# Tuning a nanobody against a Phytophthora Crinkler protein

The target is a Crinkler effector protein N-terminal domain-containing protein from Phytophthora, possibly just one domain of it.

Target sequence: MVEISLKCAIVGQPGTFDVTIDDGKKVSVLKNMIKDKNSTSITCDSKDLKLFLAKTDGGWMRDVDPAVLELTEGRIHPDVQTLIDGKRMGETWSIKDVLEANDMATPQSRQVHVLVVVPEGI

Starting nanobody: QVQLQESGGGLVQAGGSLRLSCAASGSDFRINVAGWYRQAPGKEREQVAGINYLGRTYYADSVKGRFTISRDNDTVYLQMNSLKPEDTAVYYCAALIFPSRNPDDFRFYWGQGTQVTVSS

Predicted complex (target, then binder):
Amino acid sequence: MVEISLKCAIVGQPGTFDVTIDDGKKVSVLKNMIKDKNSTSITCDSKDLKLFLAKTDGGWMRDVDPAVLELTEGRIHPDVQTLIDGKRMGETWSIKDVLEANDMATPQSRQVHVLVVVPEGI
Amino acid sequence: QVQLQESGGGLVQAGGSLRLSCAASGSDFRINVAGWYRQAPGKEREQVAGINYLGRTYYADSVKGRFTISRDNDTVYLQMNSLKPEDTAVYYCAALIFPSRNPDDFRFYWGQGTQVTVSS
């Protein structure tokens, strides 16, 4: 059980935020913490959030990647679109198990780790 | 399922205006985030405007003050004013859409594009 810092981004919104969590916690706990940090922009139940690993062929997305630069300005790069059309983080899995199942290295600084889709729309 | 269709493109003189529409059709759905993209010959596709479910908008520097994105329930608009020859491109809409039949089936959809040509 290791405490990790996950940099998260909400798809369609500018900026990023950090969540510090024990990697033995389930993805459902991460959803609760994400909602708690974003209570003004997330009005749905936390269980309805959809989370995606911000992974590339070479591992974690990096803060210098074009997709990340556009994401932090509130744009949606085609690579991010492709990721969110793909596999979600399983709600009942521990974060550690999700990372291991996806062959992800330990989250580090200068990376983005979790993309958040809020199931709200006009 | 859901389909996006752009309209409103065409030929216009420099300094003129066009209003693009992107109609979403199909089963019941909601639009989370939508954007307008453009691609000129020999260039990469770029996002020029975006709008999210909270109404927050984004504009590329090259179009700020000239273009306005807006939406209603099933249609996304791009008002393009003070058009320049450099705005000549195929314009595409894309949106993250939640289908009512299976909301977990959300994904990005792309339109087929509409040509905008600005002559001097």

The site includes target loops around Gly12, Ile76 and Val118 to Ile122, helical residues Gln81, Ile84 and Asp85, and strand residues Lys50 and Phe52. The nanobody meets it with its framework and all three binding loops, CDR1 to CDR3. Numbering is sequential along each chain and follows no antibody scheme.

All structures and binding effects here are computed estimates that only experiments could confirm. Each variant mutates the parent, the best nanobody so far, and is compared with it.

## Asn32Lys/Tyr58Gln/Asp104Trp

What does Asn32Lys/Tyr58Gln/Asp104Trp do to the strength of the complex?

Result: It is predicted to weaken it greatly.

In the parent, Asn32 hydrogen-bonds to the backbone of target Val118 and Glu120, Tyr58 bonds to target Arg75, and Asp104 forms a salt bridge with target Lys50. The variant replaces all three and cannot be placed reliably, so no single mutation takes the blame.

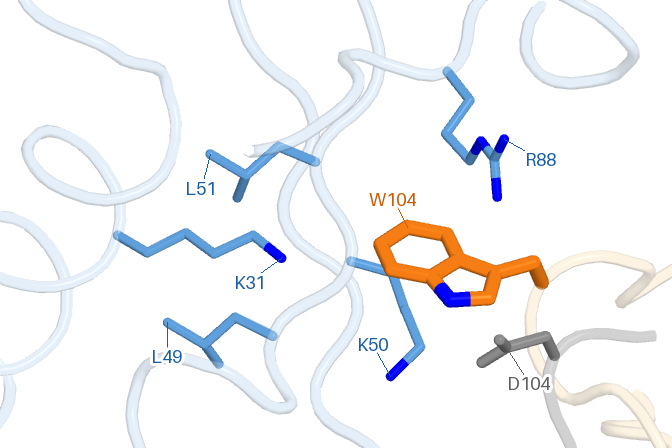
Asp104Trp near target Lys50 and Arg88, with the old side chain gray, the new one orange and target residues blue. Dashes in these pictures mark polar contacts in a single prediction; the description keeps to bonds found in a majority of the models.

## Tyr53Phe/Leu54Asn

Is Tyr53Phe/Leu54Asn something you'd regret ordering?

Result: Probably; predicted binding gets worse.

Lacking a hydroxyl, Phe53 in CDR2 loses the hydrogen bonds to target Gln13 and Ser41. Asn54 picks up the Ser41 backbone, but nanobody Ile31 loses its backbone bond to target Ile122. The new bond may not repay these losses.

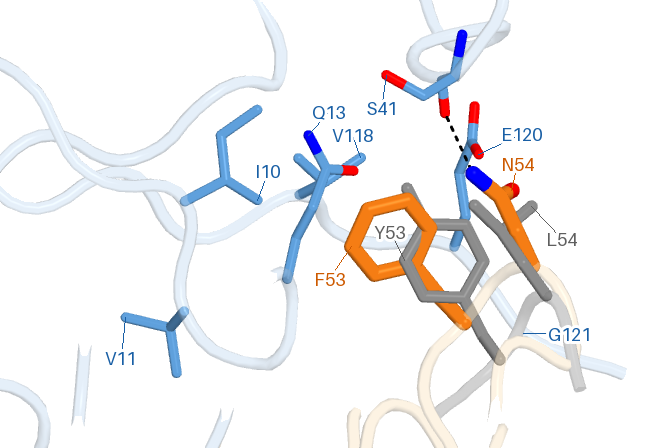
Tyr53Phe/Leu54Asn with target Ile10, Gln13, Ser41 and Glu120.

## Leu54Asn/Tyr58Pro

Is Leu54Asn/Tyr58Pro worth synthesizing for tighter binding?

Result: Likely yes; predicted binding improves, and this becomes the parent.

Pro58 in CDR2 gives up tyrosine's hydrogen bond to target Arg75 and rests against Gly74 and Arg75, while Asn54 only grazes target Gln13. In the framework, Tyr37 gains contact with target Pro78, and Gln47 a backbone bond to target Arg75. Compact proline may let the framework settle closer.

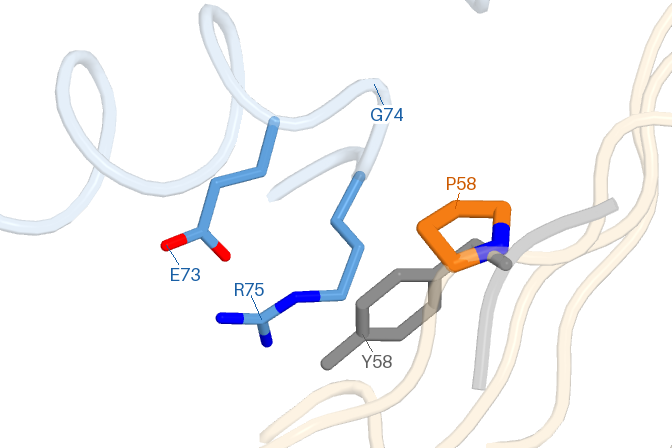
Tyr58Pro beside target Glu73, Gly74 and Arg75.

## Tyr53Lys

Quick check on Tyr53Lys: gain, loss, or wash?

Result: A predicted loss.

Tyr53 lies against target Glu120 and Gly121. Lysine keeps only the Glu120 contact and forms no salt bridge, so a nearby opposite charge does not guarantee a useful pair.

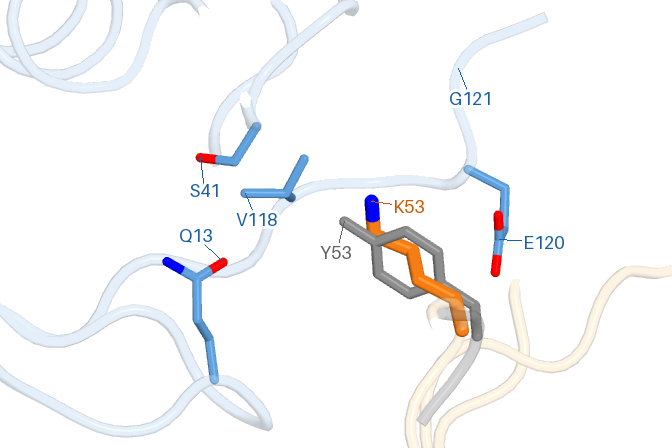
Tyr53Lys near target Glu120 and Gly121.

## Phe98Tyr

How does Phe98Tyr affect the strength of the complex?

Result: The modelled complex weakens.

Phe98 in CDR3 covers target Val117 and Pro119. Tyrosine adds hydrogen bonds to the backbone of target Pro119 and Glu120 but leaves Val117, and CDR1 loses contacts with the target's tail. Since a hydroxyl must shed water to bond, the trade may be a poor one.

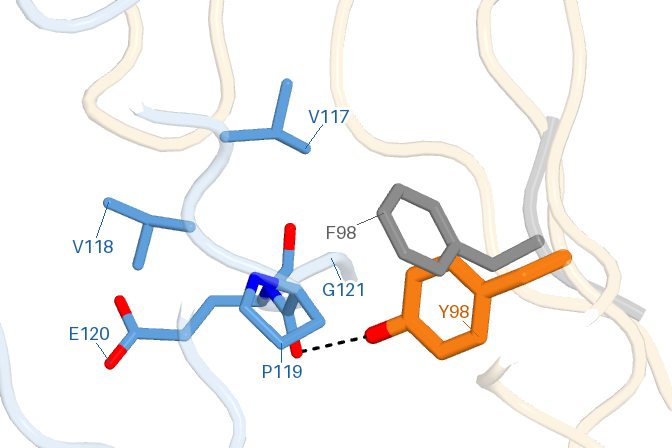
Phe98Tyr against target Val117, Pro119 and Glu120.

## Arg30Leu/Phe98Met

Would you regret ordering Arg30Leu/Phe98Met?

Result: Not really; computed binding is about the same, and the parent stays.

Arg30 in CDR1 touches target Gly121 and Ile122, whereas leucine just brushes Gly121. Met98 keeps target Pro119 but loses Val117. New packing elsewhere, including nanobody Ile31 on target Ile122, may compensate.

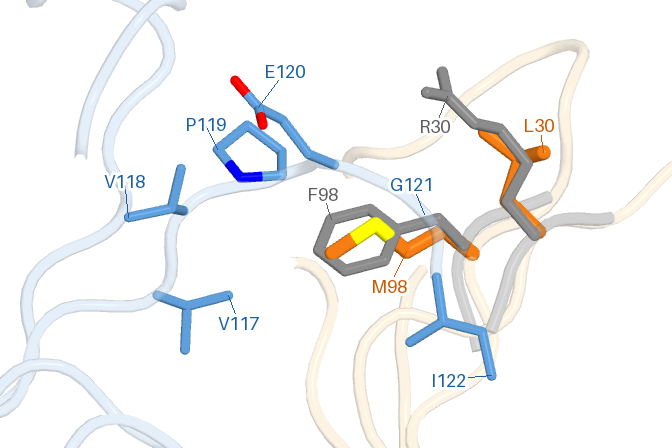
Arg30Leu/Phe98Met along target Val117 to Ile122.

## Val33Leu/Tyr53Phe/Pro58Tyr

Is Val33Leu/Tyr53Phe/Pro58Tyr worth making?

Result: No, it is predicted to bind far worse.

Leu33 in CDR1 keeps target Ile76 and adds Val11, while Phe53 moves from target Glu120 and Gly121 to Ile10. Tyr58 loses target Gly74, and the framework contacts that arrived with proline disappear. Position 58 is a suspect, though it is not isolated here.

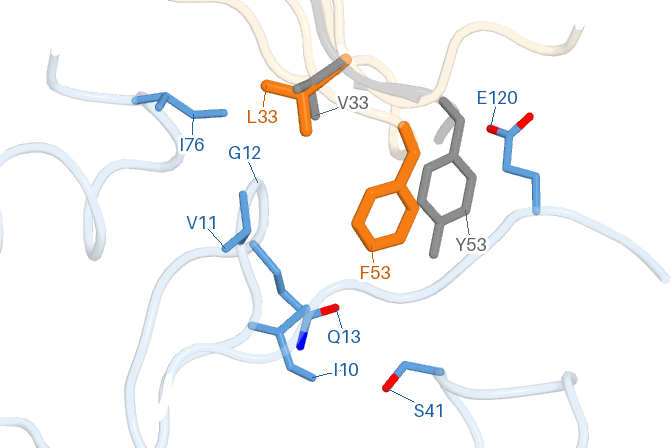
Val33Leu/Tyr53Phe with target Ile10, Val11 and Ile76.

## Asn52Thr/Arg56Trp/Phe108Ser

Asn52Thr/Arg56Trp/Phe108Ser: gain, loss, or wash?

Result: A predicted wash, so none is kept.

Thr52 loses asparagine's bond to the target Gly12 backbone, and Trp56 sits on target Pro14 as arginine does. Ser108 in CDR3 gives up packing against target Ile76, Gln81 and Ile84 but adds a hydrogen bond to Asp85. Gains and losses seem to cancel.

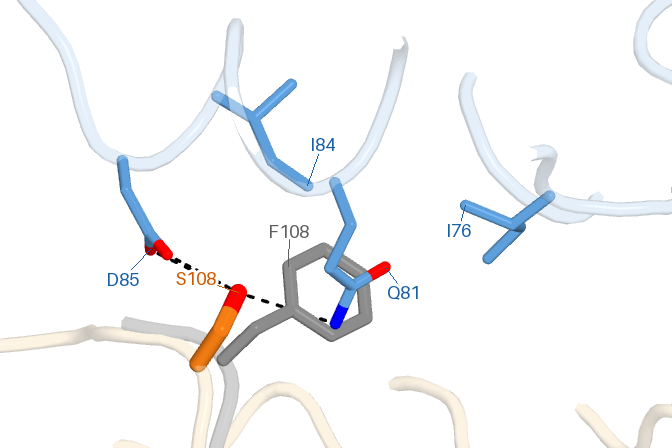
Phe108Ser with target Ile76, Gln81, Ile84 and Asp85.

## Pro58Tyr/Ile97Val/Arg101Ser

What does Pro58Tyr/Ile97Val/Arg101Ser do to the complex?

Result: It sharply weakens predicted binding.

CDR3 positions 97 and 101 have no lasting target contact before or after. Tyr58 regains its hydrogen bond to target Arg75, yet framework Tyr37 and Gln47 again lose their added contacts, which suggests that close fit matters more than that bond.

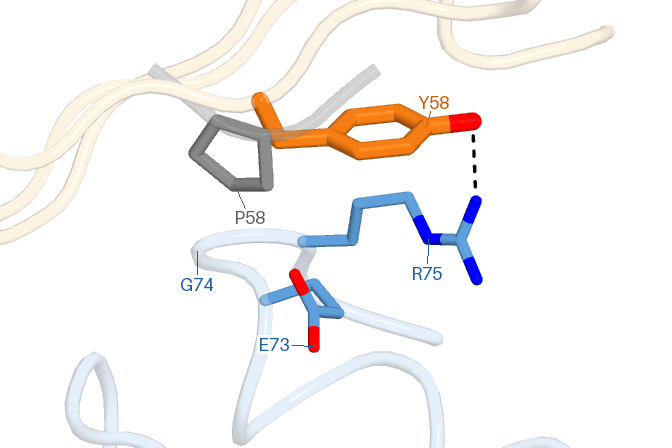
Pro58Tyr beside target Gly74 and Arg75.

## Tyr53Thr

Is Tyr53Thr an order you'd regret?

Result: No, it improves predicted binding and is carried forward.

Threonine leaves target Glu120, keeps Gly121 and hydrogen-bonds to the Ile122 backbone. Nanobody Val33 and Asn52 gain packing on target Val11 and Gly12, respectively, although CDR1 loses some tail contacts. The benefit may come from both the new bond and the neighbours' adjustment.

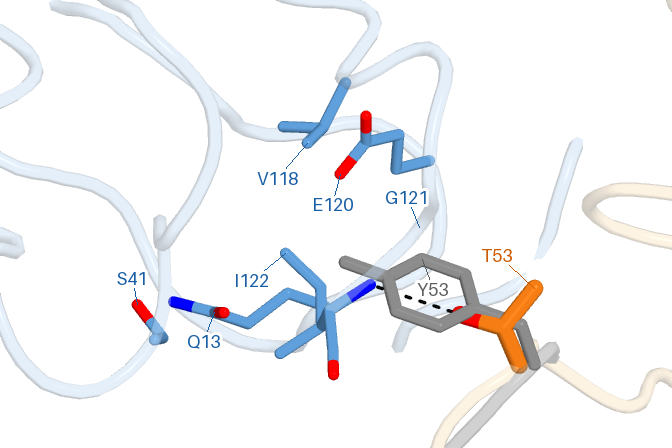
Tyr53Thr near target Glu120, Gly121 and Ile122.

## Pro58Tyr

Is Pro58Tyr alone worth synthesizing?

Result: No, it is expected to bind far worse.

Proline rests on target Gly74 and Arg75; with tyrosine, no trustworthy arrangement of the complex emerges. This isolates proline's value in the current parent, even though the starting nanobody accommodates tyrosine.

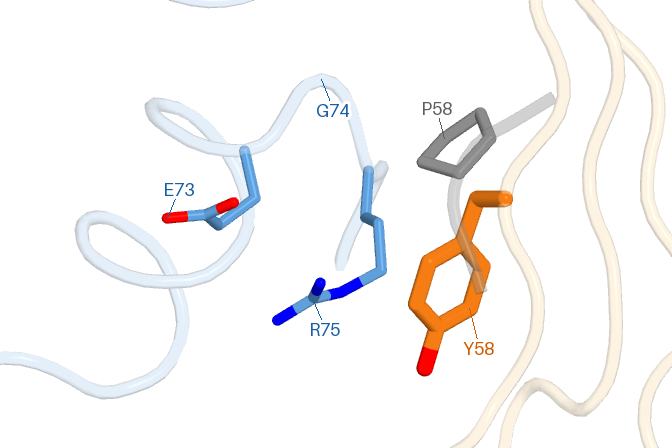
Pro58Tyr with target Glu73, Gly74 and Arg75.

## Asn32Leu/Val33Phe/Arg107His

Quick check on Asn32Leu/Val33Phe/Arg107His: gain, loss, or wash?

Result: A large predicted loss.

Leu32 touches target Pro119 and Glu120 but cannot reproduce asparagine's hydrogen bonds to the Val118 and Pro119 backbone. Phe33 adds target Gly12, and position 107 still only skims target Asp85. Nanobody Thr53 also loses its bond to target Ile122. Extra hydrophobic contact apparently fails to replace these polar anchors.

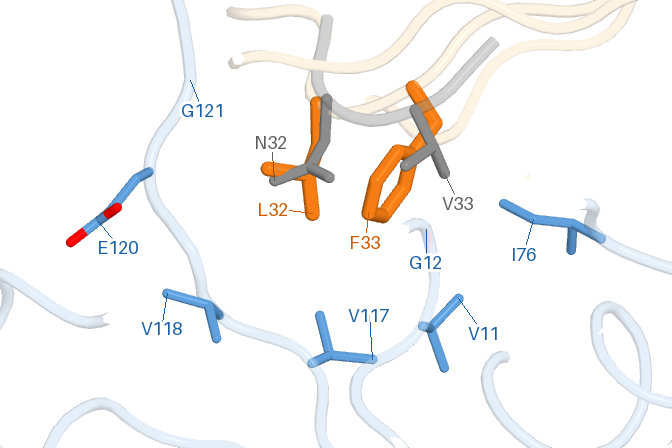
Asn32Leu/Val33Phe among target Val11, Gly12, Ile76 and Val118.

## Phe108Leu

What does Phe108Leu do to the strength of the complex?

Result: It is predicted to weaken it severely.

Phe108 spans target Ile76, Gln81, Ile84 and Asp85, and the leucine variant has no dependable placement. Losing the broad ring may matter, but serine is tolerated here in an earlier combination, so the contacts do not fully explain the drop.

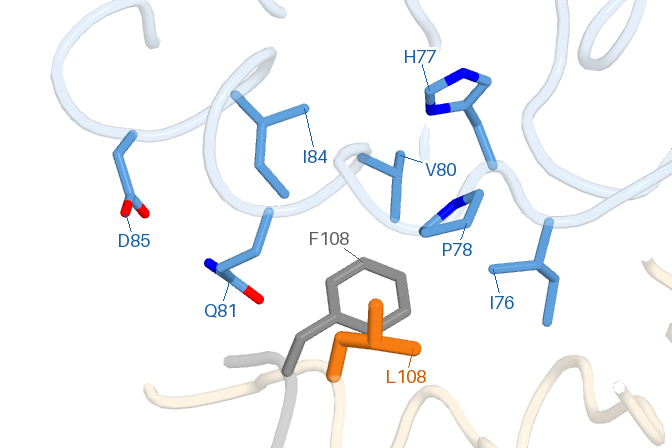
Phe108Leu against target Ile76, Gln81, Ile84 and Asp85.

## Phe98Val/Phe108Leu

Would you regret ordering Phe98Val/Phe108Leu?

Result: Probably; computed binding gets much worse.

This also removes the ring that covers target Val117 and Pro119, and the binding geometry is again uncertain. Phe108Leu alone causes a large predicted loss, so valine's own effect is unknown.

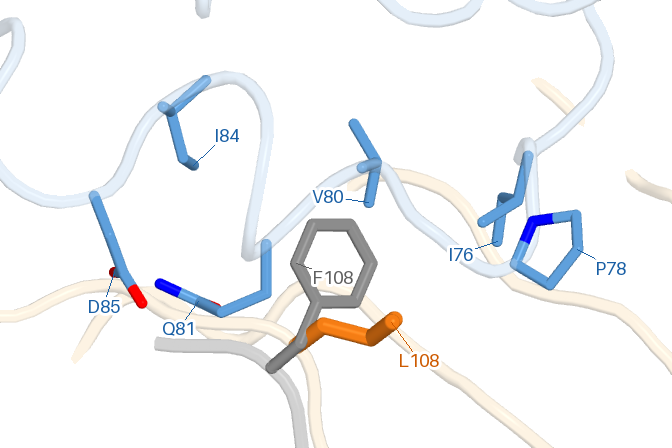
Phe108Leu near target Ile76, Pro78 and Ile84.

## Val33Asn/Thr53Tyr/Pro99Ser

Is Val33Asn/Thr53Tyr/Pro99Ser worth making for tighter binding?

Result: Likely yes; modelled binding improves, making this the parent.

Asn33 keeps valine's contact with target Ile76 and now hydrogen-bonds to the Val11 backbone. Tyr53 trades threonine's contacts for packing on target Ile10, Gly12, Val118 and Glu120, while position 99 still makes no steady contact. Nanobody Asn52 and Asn54 gain bonds to the backbone of target Gly74 and Gly12, respectively. Since threonine earlier outperforms tyrosine, the preference at 53 may depend on its neighbours, though no mutation is isolated here.

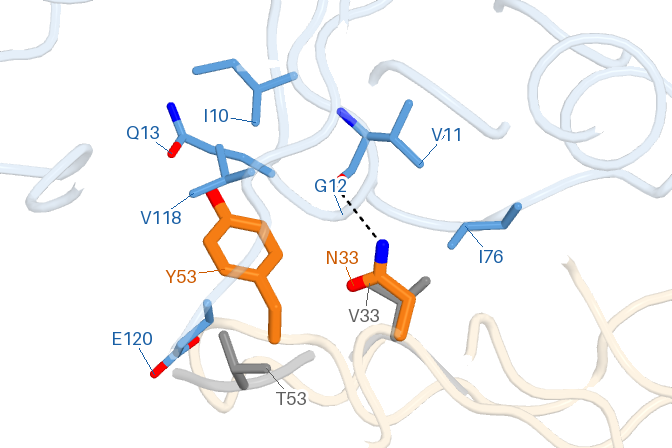
Val33Asn/Thr53Tyr among target Ile10, Val11, Gly12, Ile76 and Val118.

## Asn33Asp/Pro103Ile

Asn33Asp/Pro103Ile: gain, loss, or wash?

Result: A heavy predicted loss.

The variant yields no convincing complex. Unlike Asn33, aspartate has no side-chain donor for the target Val11 backbone, and it would put a charge beside target Ile76. That is a plausible cause, but replacing Pro103, which grazes target Lys50, could also alter CDR3.

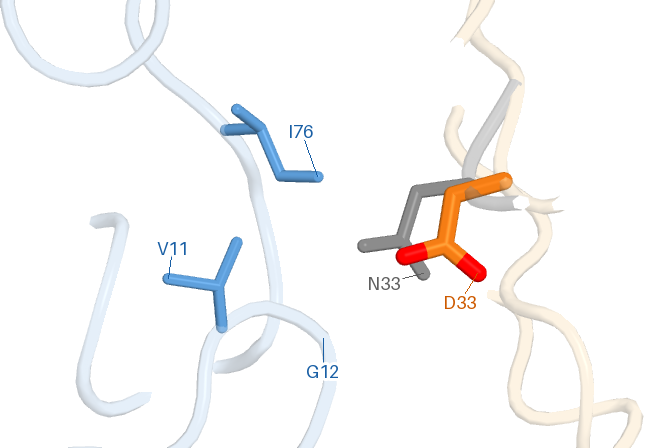
Asn33Asp, laid onto the parent's pose, with target Val11, Gly12 and Ile76.

## Pro103Gly/Phe106Ile

What does Pro103Gly/Phe106Ile do to the complex?

Result: Nothing notable for predicted binding, so the parent stays.

Phe106 contacts target Lys50, Phe52, Ile84 and Arg88, while isoleucine touches Pro119 instead. Gly103 makes only glancing contacts, but nanobody Asn102 gains a backbone bond to target Lys50. A more flexible CDR3 may rearrange to offset the missing ring.

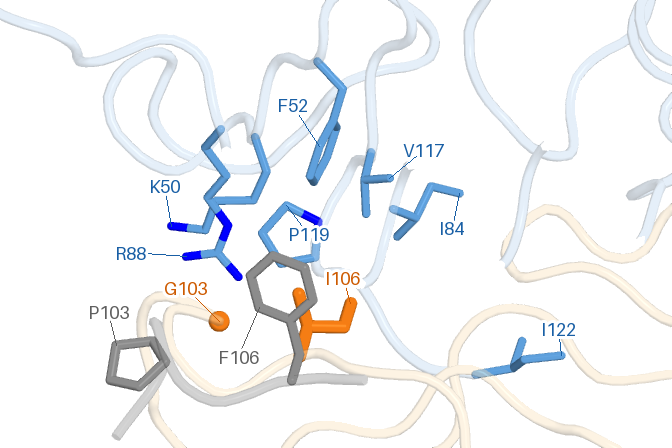
Pro103Gly/Phe106Ile with target Lys50, Phe52, Arg88 and Pro119.

## Asn52Lys

Is Asn52Lys something you'd regret ordering?

Result: Probably; predicted binding falls steeply.

Asn52 bridges the backbones of target Gly12 and Gly74. The lysine variant cannot be positioned with confidence, perhaps because a long, charged side chain does not fit between these loops. Tolerance of small threonine in an earlier combination agrees with that reading.

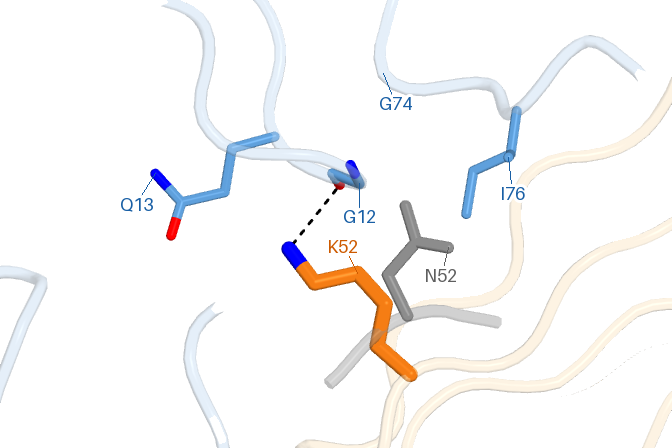
Asn52Lys near target Gly12, Gln13, Gly74 and Ile76.

## What this target wants from a binder

The best design is the Val33Asn/Thr53Tyr/Pro99Ser variant, predicted to bind far better than the start, with a confidently modelled interface. Position 53 is back to tyrosine, so its net mutations are Val33Asn/Leu54Asn/Tyr58Pro/Pro99Ser.

Final sequence: QVQLQESGGGLVQAGGSLRLSCAASGSDFRINNAGWYRQAPGKEREQVAGINYNGRTPYADSVKGRFTISRDNDTVYLQMNSLKPEDTAVYYCAALIFSSRNPDDFRFYWGQGTQVTVSS

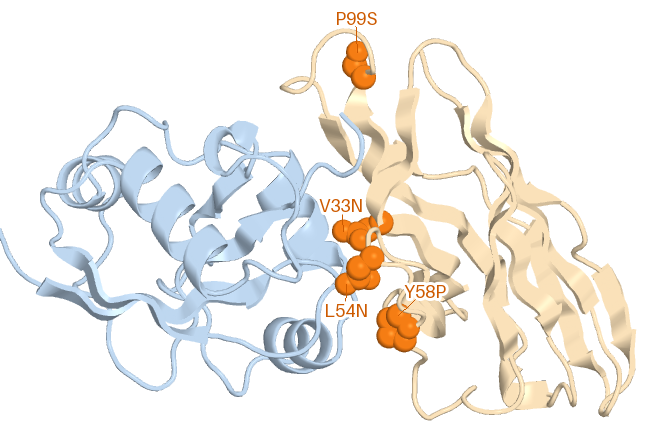
The final complex, with the target pale blue, the nanobody pale orange and side chains that differ from the start as orange spheres.

The predictions favor short, neutral polar side chains facing the target's loop backbones, as with nanobody Asn32, Asn33, Asn52 and Asn54. They favor compact Pro58 against target Gly74 and Arg75, with framework Tyr37 and Gln47 bonding to the target Ile76 backbone. Nanobody position 53 takes tyrosine or threonine, apparently depending on context.

In CDR3, the favored design uses hydrophobic packing: Phe98 on target Val117 and Pro119, and Leu96, Phe106 and Phe108 around target Ile84, though each ring proves replaceable in some combination. Nanobody Asp104 adds a salt bridge to target Lys50.

The predictions argue against lysine at nanobody position 52 or 53, tyrosine at 58 or 98, and leucine at 108, each tested alone. Combined mutations also cast doubt on charged or larger hydrophobic residues at 32 and 33. An added hydrogen bond is best judged together with the contacts it displaces.